User: The target is a head-tail connector protein from Eubacteriales, and a minibinder is being redesigned against it, one round of edits at a time.
Target sequence: MNISLDAVKSYCRIDGEEEDALLLSLVDAAKDYLEGAGVMEPEAEEPLYLLAVKALVLHYYDHRGLTESGAPGEIPGIRNAIVQLKLRATAARALEGLSWPTG
Starting binder: SYDKAKERAIEKIEKAKEKGEKAWEKFKEKVMAILFEITDPNDEEEMRKLVDELFGADPEGQAEVLEKIAELMGLNEEEFEELLLVVLAN

Computed backbone of the complex, before any changes:
């Protein structure tokens, strides 16, 4: 799946290109967090995955220069999004590996 | 439909009971594995209790517990139907 840096910057309300390298590293960190939670990057476009990535990037961006931390699991809706994404991936694998009973 | 998926899930549990303890335990272990893969880790203890209750209940009780599982996972009817179909496919 292709994650647009412009979409991330729009979500975070960041103008200019000065922090592009930082934002790309935060996208990687967001993907790593989701992978550790059991969510692999989808092959096809998945708006919920993109939203989760953008929310995580914003969380990391807001906390990049402070000693205080907020756990990513405290982001509103992130836990439910992870449950839904894991369900969608599991269902997709089941459909590829097995045929559904036909009516 | 969600109602039909629930009925099929209940039928599969009851059929597993009829085949014997080994089949029943094997199906329960498969259901547990699928649900734990998807469930928020913070909810795993409660999910274990619900799955134990699901497999120990009669069909009416099983329907009630399936609703509790959907509620714990935060899934609407369409999403939970998808989960049930995944369970039934395996």
């Amino acid at each position: 799946m292709n994650i647009s840096l412009d979409a991330v910057k729009s979500y975070c309300r960041i103008d200019g290109e000065e922090e592009d390298a930082l934002l790309l590293s935060l996208v990687d960190a967001a993907k790593d967090y989701l992978e550790g939670a059991g969510v692999m990057e989808p092959e096809a476009e998945e708006p919920l995955y993109l939203l989760a990535v953008k929310a995580l990037v914003l969380h990391y961006y807001d906390h990049r220069g402070l000693t205080e931390s907020g756990a990513p699991g405290e982001i509103p809706g992130i836990r439910n999004a992870i449950v839904q994404l894991k369900l969608r991936a599991t269902a997709a694998r089941a459909l590829e590996g097995l045929s559904w009973p036909t009516g | 439909s969600y109602d039909k998926a629930k009925e099929r899930a209940i039928e599969k549990i009851e059929k597993a009971k009829e085949k014997g303890e080994k089949a029943w335990e094997k199906f329960k272990e498969k259901v547990m594995a699928i649900l734990f893969e998807i469930t928020d880790p913070n909810d795993e203890e409660e999910m274990r209790k619900l799955v134990d209750e699901l497999f120990g209940a009669d069909p009416e009780g099983q329907a009630e517990v399936l609703e509790k599982i959907a509620e714990l996972m935060g899934l609407n009817e369409e999403e939970f139907e998808e989960l049930l179909l995944v369970v039934l496919a395996n």
Every structure and every binding effect discussed here comes from computation, not from an experiment. If the Leu75Asn variant were made, would it lose grip on the target?

Reply: Yes, its grip is predicted to loosen, and by a large margin, so the starting design stays in place. The binder's Leu75 sits in a loop and makes light contact with the target's Val83, Gln84 and Leu87. With Asn there, the model can't settle on a pose. A likely reason is that a polar side chain is a poor match for a patch containing Val and Leu.

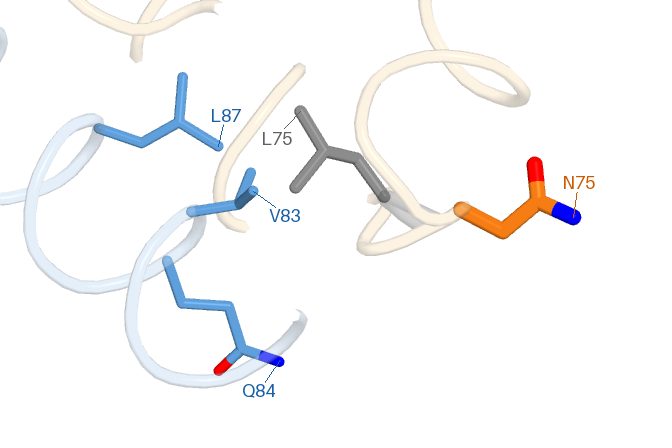
Leu75Asn on the binder, with the old side chain in gray, the new one in orange and the target's Val83, Gln84 and Leu87 in blue. These views use one predicted model apiece and draw its polar contacts as dashes; the discussion ignores those that don't recur across predictions.

User: Can the Glu82Ala variant out-bind the best design so far?

Reply: No, it is predicted to fall short, and the swap is dropped. Glu82 is on the binder's helix 5, where it packs against the target's Ala91. The variant has no reliable pose, so there are no new contacts to read. Ala is much shorter than Glu, and it may simply not reach far enough to cover that surface.

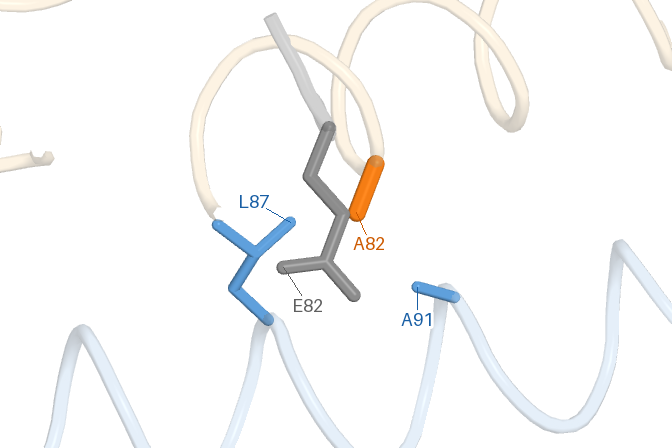
Glu82Ala on the binder, shown with the target's Leu87 and Ala91.

User: What's the binding verdict on Glu37Asp together with Leu83Met?

Reply: Unfavorable: the pair is predicted to bind more weakly, and neither swap is kept. Glu37, on the binder's helix 2, forms a salt bridge with the target's Arg93, and its backbone hydrogen-bonds to Lys86. Leu83, on helix 5, packs against the target's Leu87. The double variant gives no dependable pose. Asp keeps the charge but is shorter, and Met keeps the greasy character but changes the shape. Since the two were made together, neither can be singled out for the loss.

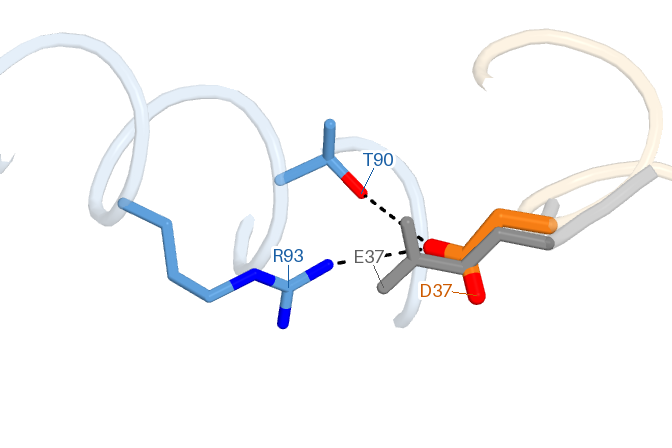
Glu37Asp on the binder, shown with the target's Thr90 and Arg93.

User: Determine whether binding rises after Ile38Val plus Glu82Asp.

Reply: No, it is predicted to fall, and steeply, so the best design so far is unchanged. Ile38 is on helix 2 of the binder, packed against the target's Val83, Lys86, Leu87 and Thr90, with a backbone hydrogen bond to Lys86. Glu82 is the helix 5 residue that covers the target's Ala91. Both replacements are slightly smaller than the originals, which may leave the contact surface less well filled. The model finds no trustworthy pose, and this pair can't show which swap does the damage.

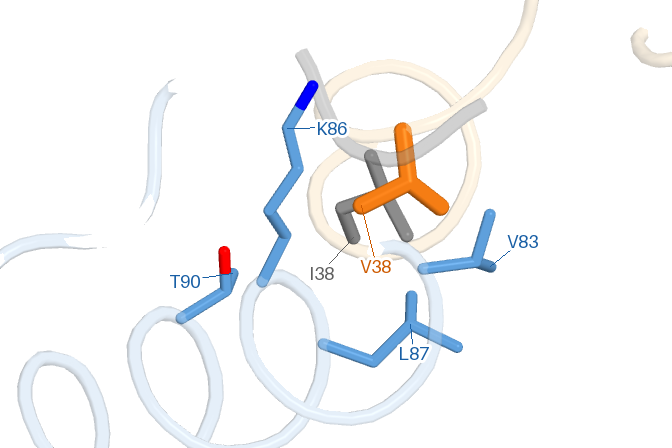
Ile38Val on the binder, shown with the target's Val83, Lys86, Leu87 and Thr90.

User: Give a verdict on Arg8Gln with Met73Ile: tighter, looser, or same binding?

Reply: Looser, by a wide margin in the predictions, and both swaps are set aside. Arg8, on helix 1 of the binder, has no steady contact with the target. Met73, on helix 4, lightly touches the target's Asn80 and Val83. It would be tempting to blame Met73 because it is nearer the target, but the swaps were never separated, and the variant's pose is too uncertain to help.

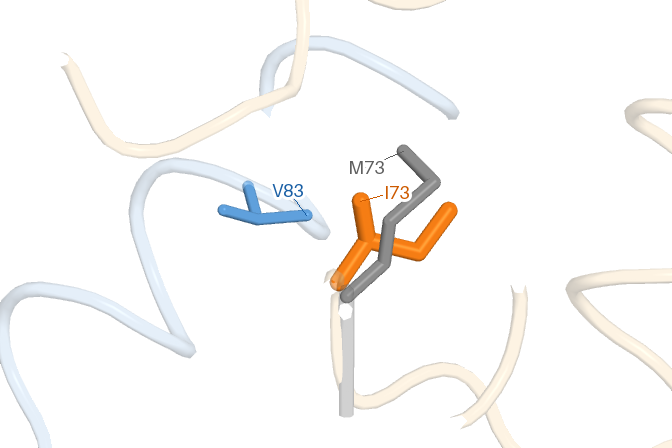
Met73Ile on the binder, with the variant laid onto the earlier design's pose and the target's Val83 shown.

User: If the Gly74Tyr variant were made, would it lose grip on the target?

Reply: Yes, its grip is expected to loosen, so Gly74 stays. This loop residue of the binder only grazes the target's Asn80. Tyr puts a large aromatic ring where there was no side chain at all, and the likeliest problem is lack of room. No confident pose emerges to confirm that.

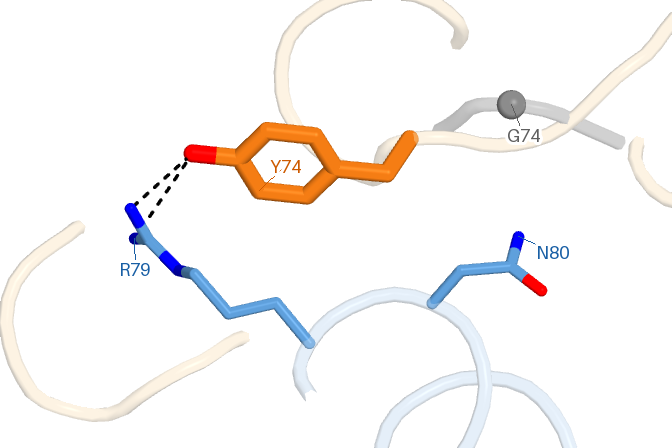
Gly74Tyr on the binder, shown with the target's Arg79 and Asn80.

User: Can the Thr39Ala variant out-bind the best design so far?

Reply: Yes, it can, according to the predictions, and Ala39 is carried forward. Residue 39 is in the loop after helix 2 of the binder. Its backbone hydrogen-bonds to the target's Lys86 both before and after the swap, so that bond doesn't depend on the Thr side chain. The neighbouring Ile38 loses its packing on the target's Val83, which would not be expected to help. The listed contacts therefore show why the swap is tolerated, but not why it gains.

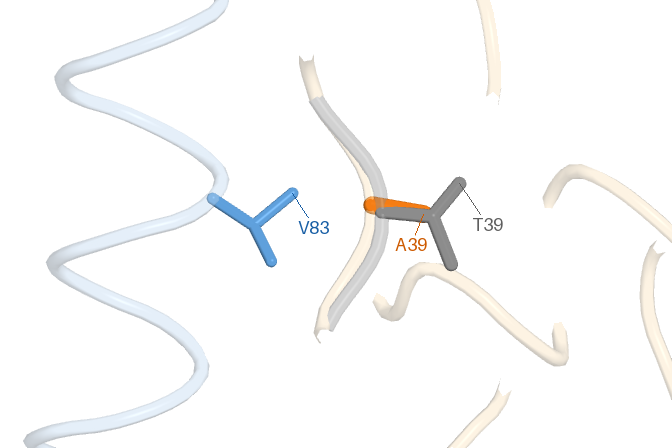
Thr39Ala on the binder, shown with the target's Val83.

User: What's the binding verdict on Ala39Asp, at that same position?

Reply: Unfavorable: much weaker binding is predicted, and Ala39 remains. Ala39 offers the target's Lys86 a backbone hydrogen bond and little else. Asp adds a negative charge, which might sound welcome near a Lys, yet the model loses its confident pose. The contacts don't explain why.

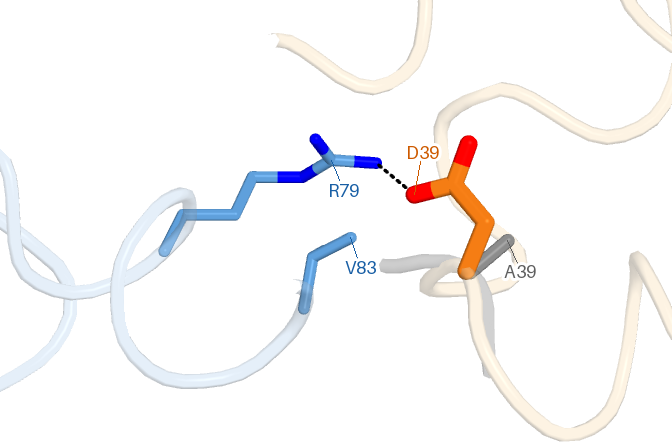
Ala39Asp on the binder, shown with the target's Arg79 and Val83.

User: Determine whether binding rises after Glu37Met.

Reply: No, a large fall is predicted, and Glu37 is retained. Met37 keeps the backbone hydrogen bond to the target's Lys86 and packs against Thr90, but the salt bridge with Arg93 is gone and the whole pose shifts. Met has no charge to offer Arg93, and the new packing probably doesn't make up for that.

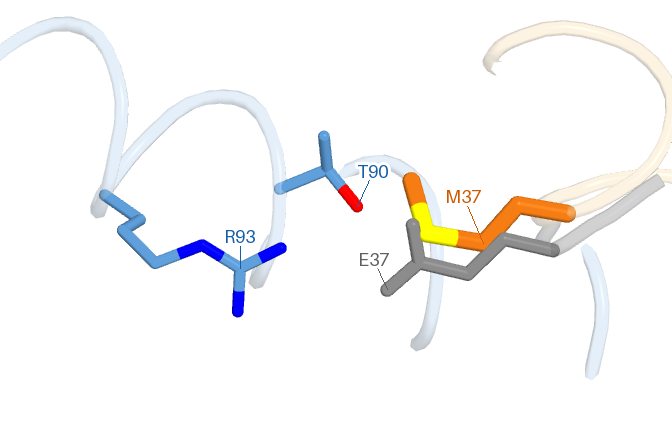
Glu37Met on the binder, shown with the target's Thr90 and Arg93.

User: Give a verdict on Leu75Ile: tighter, looser, or same binding?

Reply: Looser, in the model's estimate, so Leu75 is kept. In the best design so far, Leu75 packs against the target's Leu87. Ile75 gives that up for a faint contact with Val83, and the binder's Asp40 also loses its packing on the target's Arg79. Ile is just as greasy as Leu, so the difference probably lies in the shape of the side chain.

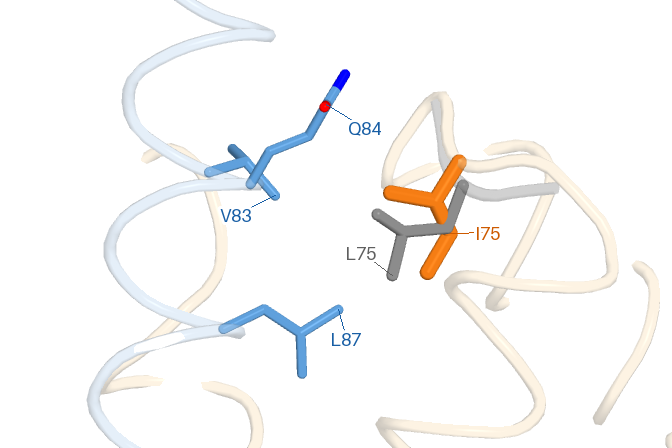
Leu75Ile on the binder, shown with the target's Val83, Gln84 and Leu87.

User: If the Glu64Lys variant were made, would it lose grip on the target?

Reply: No, its predicted grip stays about the same, and with nothing gained, Glu64 stays. This helix 4 residue of the binder has no steady contact with the target, and neither does the Lys that replaces it. Even a full reversal of charge seems to matter little here, presumably because the side chain is away from the interface.

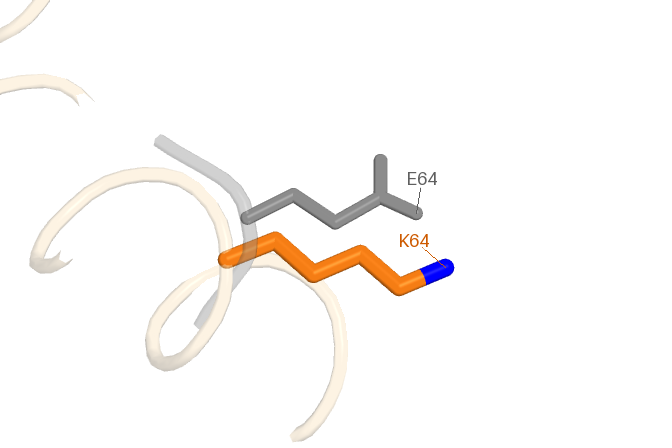
Glu64Lys on the binder, with no target residue close enough to be drawn.

User: Ile38Val came up earlier with a partner. Can the Ile38Val variant, on its own, out-bind the best design so far?

Reply: No, it falls far short in the predictions, and Ile38 is kept. In this design Ile38 packs against the target's Lys86, Leu87 and Thr90, and its backbone bonds to Lys86. Val has the same character but is one carbon smaller, and the model can no longer place the binder with confidence. The lost carbon may leave the contact underfilled. This swap is evidently costly alone, though that doesn't clear Glu82Asp in the earlier pair.

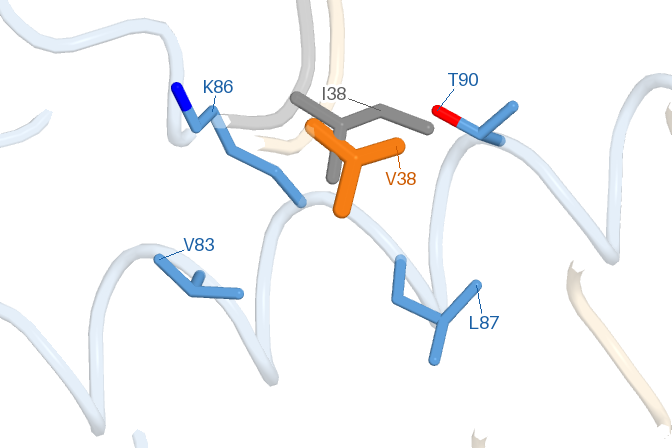
Ile38Val on the binder, shown with the target's Val83, Lys86, Leu87 and Thr90.

User: What's the binding verdict on Leu75Thr?

Reply: Unfavorable: far weaker binding is predicted, and Leu75 stays. Its packing on the target's Leu87 shrinks to light touches on Asn80, Gln84 and Leu87. The binder's Met73 gains packing on Val83, but Glu37 loses its salt bridge with Arg93. Thr is smaller and more polar than Leu, so it is likely a weaker partner for Leu87.

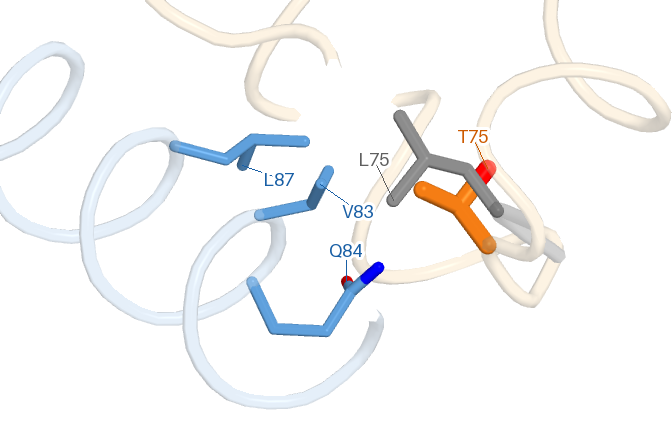
Leu75Thr on the binder, shown with the target's Val83, Gln84 and Leu87.

User: Determine whether binding rises after Pro41Gln.

Reply: No, it is predicted to fall, so Pro41 remains. This loop residue of the binder lightly touches the target's Lys86. Gln41 instead brushes the target's Gly36 and Ala37. One slight contact replaces another, which doesn't account for the loss; a contributing factor may be that Gln makes the loop more flexible than Pro does.

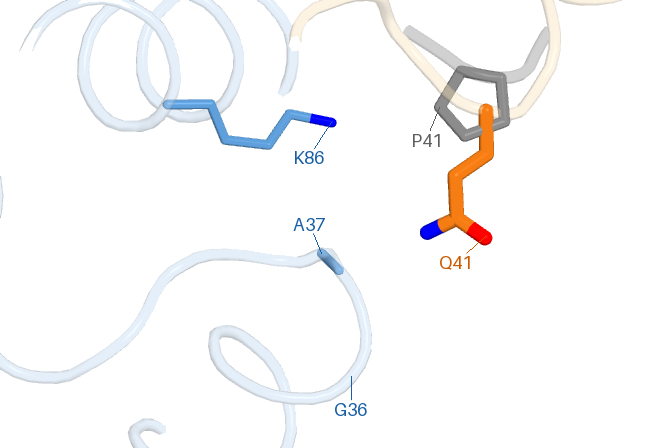
Pro41Gln on the binder, shown with the target's Gly36, Ala37 and Lys86.

User: Give a verdict on Asp40Asn: tighter, looser, or same binding?

Reply: Looser, and the predicted drop is large, so Asp40 is kept. From its loop, Asp40 packs against the target's Arg79 and forms a salt bridge with it. Asn is nearly the same size but uncharged, so it can't maintain that salt bridge, which is the probable reason. The variant has no reliable pose.

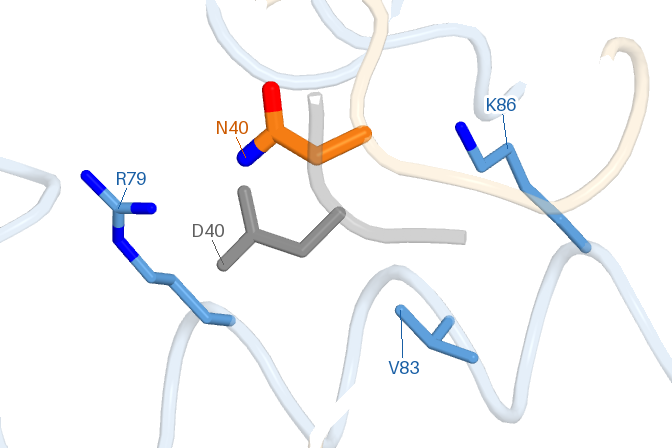
Asp40Asn on the binder, shown with the target's Arg79, Val83 and Lys86.

User: If the Glu79Asn variant were made, would it lose grip on the target?

Reply: No, its grip is predicted to tighten, and Asn79 joins Ala39 in the best design so far. Glu79, on helix 5 of the binder, packs against the target's Gln84. Asn79 touches Gln84 and Leu87 only lightly, so its own contacts look no richer. Elsewhere, though, the backbones of the binder's Met73 and Gly74 both gain hydrogen bonds to the target's Asn80, and these may be where the benefit comes from.

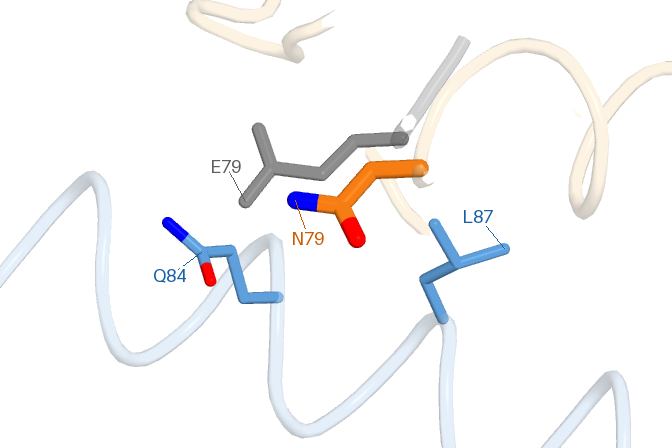
Glu79Asn on the binder, shown with the target's Gln84 and Leu87.

User: Can the Ser1Thr variant out-bind the best design so far?

Reply: No, it falls short in the predictions, and Ser1 stays. Residue 1, at the loose start of the binder chain, has no steady contact with the target before or after the swap. Nothing in the contacts explains the loss.

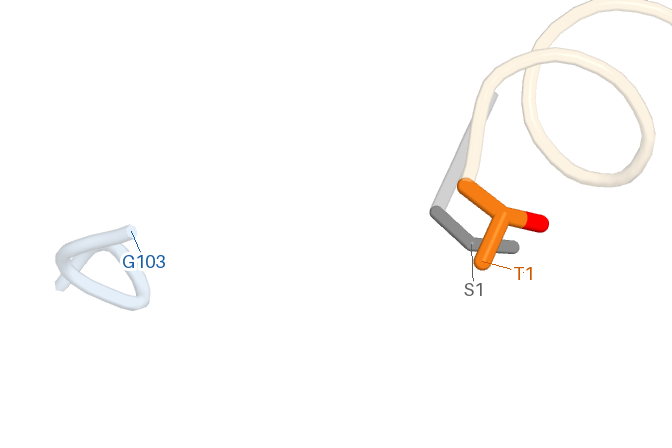
Ser1Thr on the binder, shown with the target's Gly103.

User: With Asn79 now in place, what's the binding verdict on Glu37Met?

Reply: Unfavorable again: weaker binding is predicted, though the drop is less severe than before, and Glu37 stays. The exchange is the same. The backbone bond to the target's Lys86 survives and Met37 packs against Thr90, while the salt bridge with Arg93 disappears. Losing that charge pairing remains the likely cause.

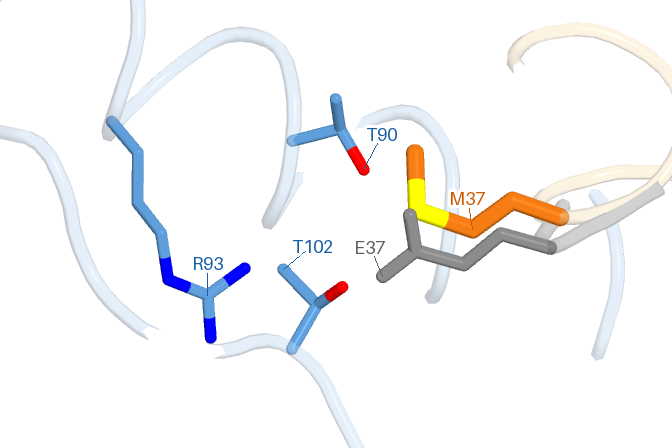
Glu37Met on the binder, shown with the target's Thr90, Arg93 and Thr102.

User: Determine whether binding rises after Glu82Leu combined with Asn90Gln.

Reply: Yes, it is predicted to rise, and both swaps are carried forward. Glu82 packs against the target's Ala91 alone; Leu82 packs against both Leu87 and Ala91, and the binder's Asn79 now packs against Leu87 too. Residue 90, at the end of the chain, has no steady contact either way. A greasy side chain plausibly suits this greasy patch, but the two swaps weren't tested apart, so the credit isn't settled.

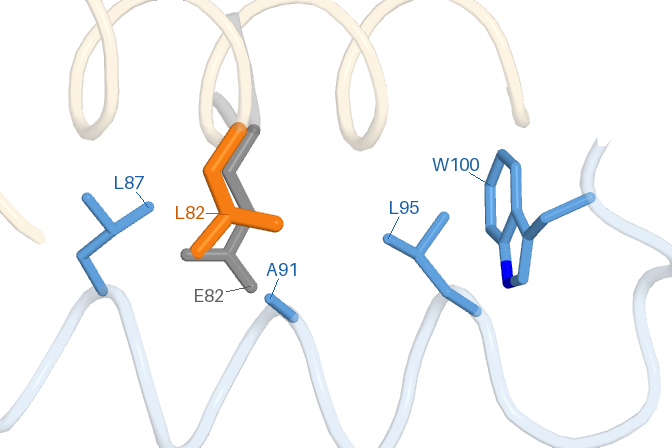
Glu82Leu on the binder, shown with the target's Leu87, Ala91, Leu95 and Trp100.

User: Which design is the overall best, then?

Reply: It is that last one, with Thr39Ala, Glu79Asn, Glu82Leu and Asn90Gln together. It is predicted to bind far better than the starting design, with a confident interface, though whether it really binds is unknown.
Final binder: SYDKAKERAIEKIEKAKEKGEKAWEKFKEKVMAILFEIADPNDEEEMRKLVDELFGADPEGQAEVLEKIAELMGLNEENFELLLLVVLAQ

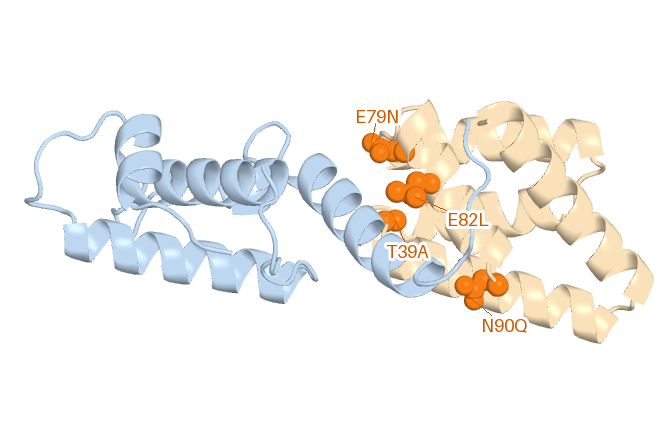
The whole final complex, with the target in pale blue, the binder in pale orange and the side chains that differ from the start as orange spheres.

User: So what does this target want from a binder?

Reply: The predictions favor a greasy centre flanked by acidic side chains. At the centre is the target's Leu87, with Val83, Thr90 and Ala91 around it. Ile38 suits this area, and even trimming it to Val is costly. Leu75 does too: Asn, Thr and Ile all lose there, so both greasiness and shape seem to count. On helix 5, Leu82, Leu83 and Val86 cover Leu87 and Ala91, with Val86 also reaching Ala94 and Leu95, while Leu85 packs against Trp100. At position 82, Ala does worse than Glu, and Leu looks best, with the doubt that it arrived alongside Asn90Gln.

The charged positions answer the target's Arg residues. Glu37 pairs with Arg93, and Met fails there twice. Asp40 pairs with Arg79, and the uncharged Asn loses badly. Whether Asp could serve at 37 is open, since it was tried only together with Leu83Met.

The loops need restraint. Position 39 works through its backbone bond to Lys86 and favors small Ala over Thr, with Asp a poor choice. Gly74 is best left without a bulky side chain, and Pro41 is best kept. Asn at 79 is favored over Glu, perhaps because it goes along with backbone bonds from Met73 and Gly74 to the target's Asn80.

What to avoid, then, is polar replacements at the greasy centre, loss of the acidic charges, and bulk in the tight loop. Distance from the interface is no guarantee of safety either: Glu64Lys changes little, but Ser1Thr is predicted to cost binding for no visible reason.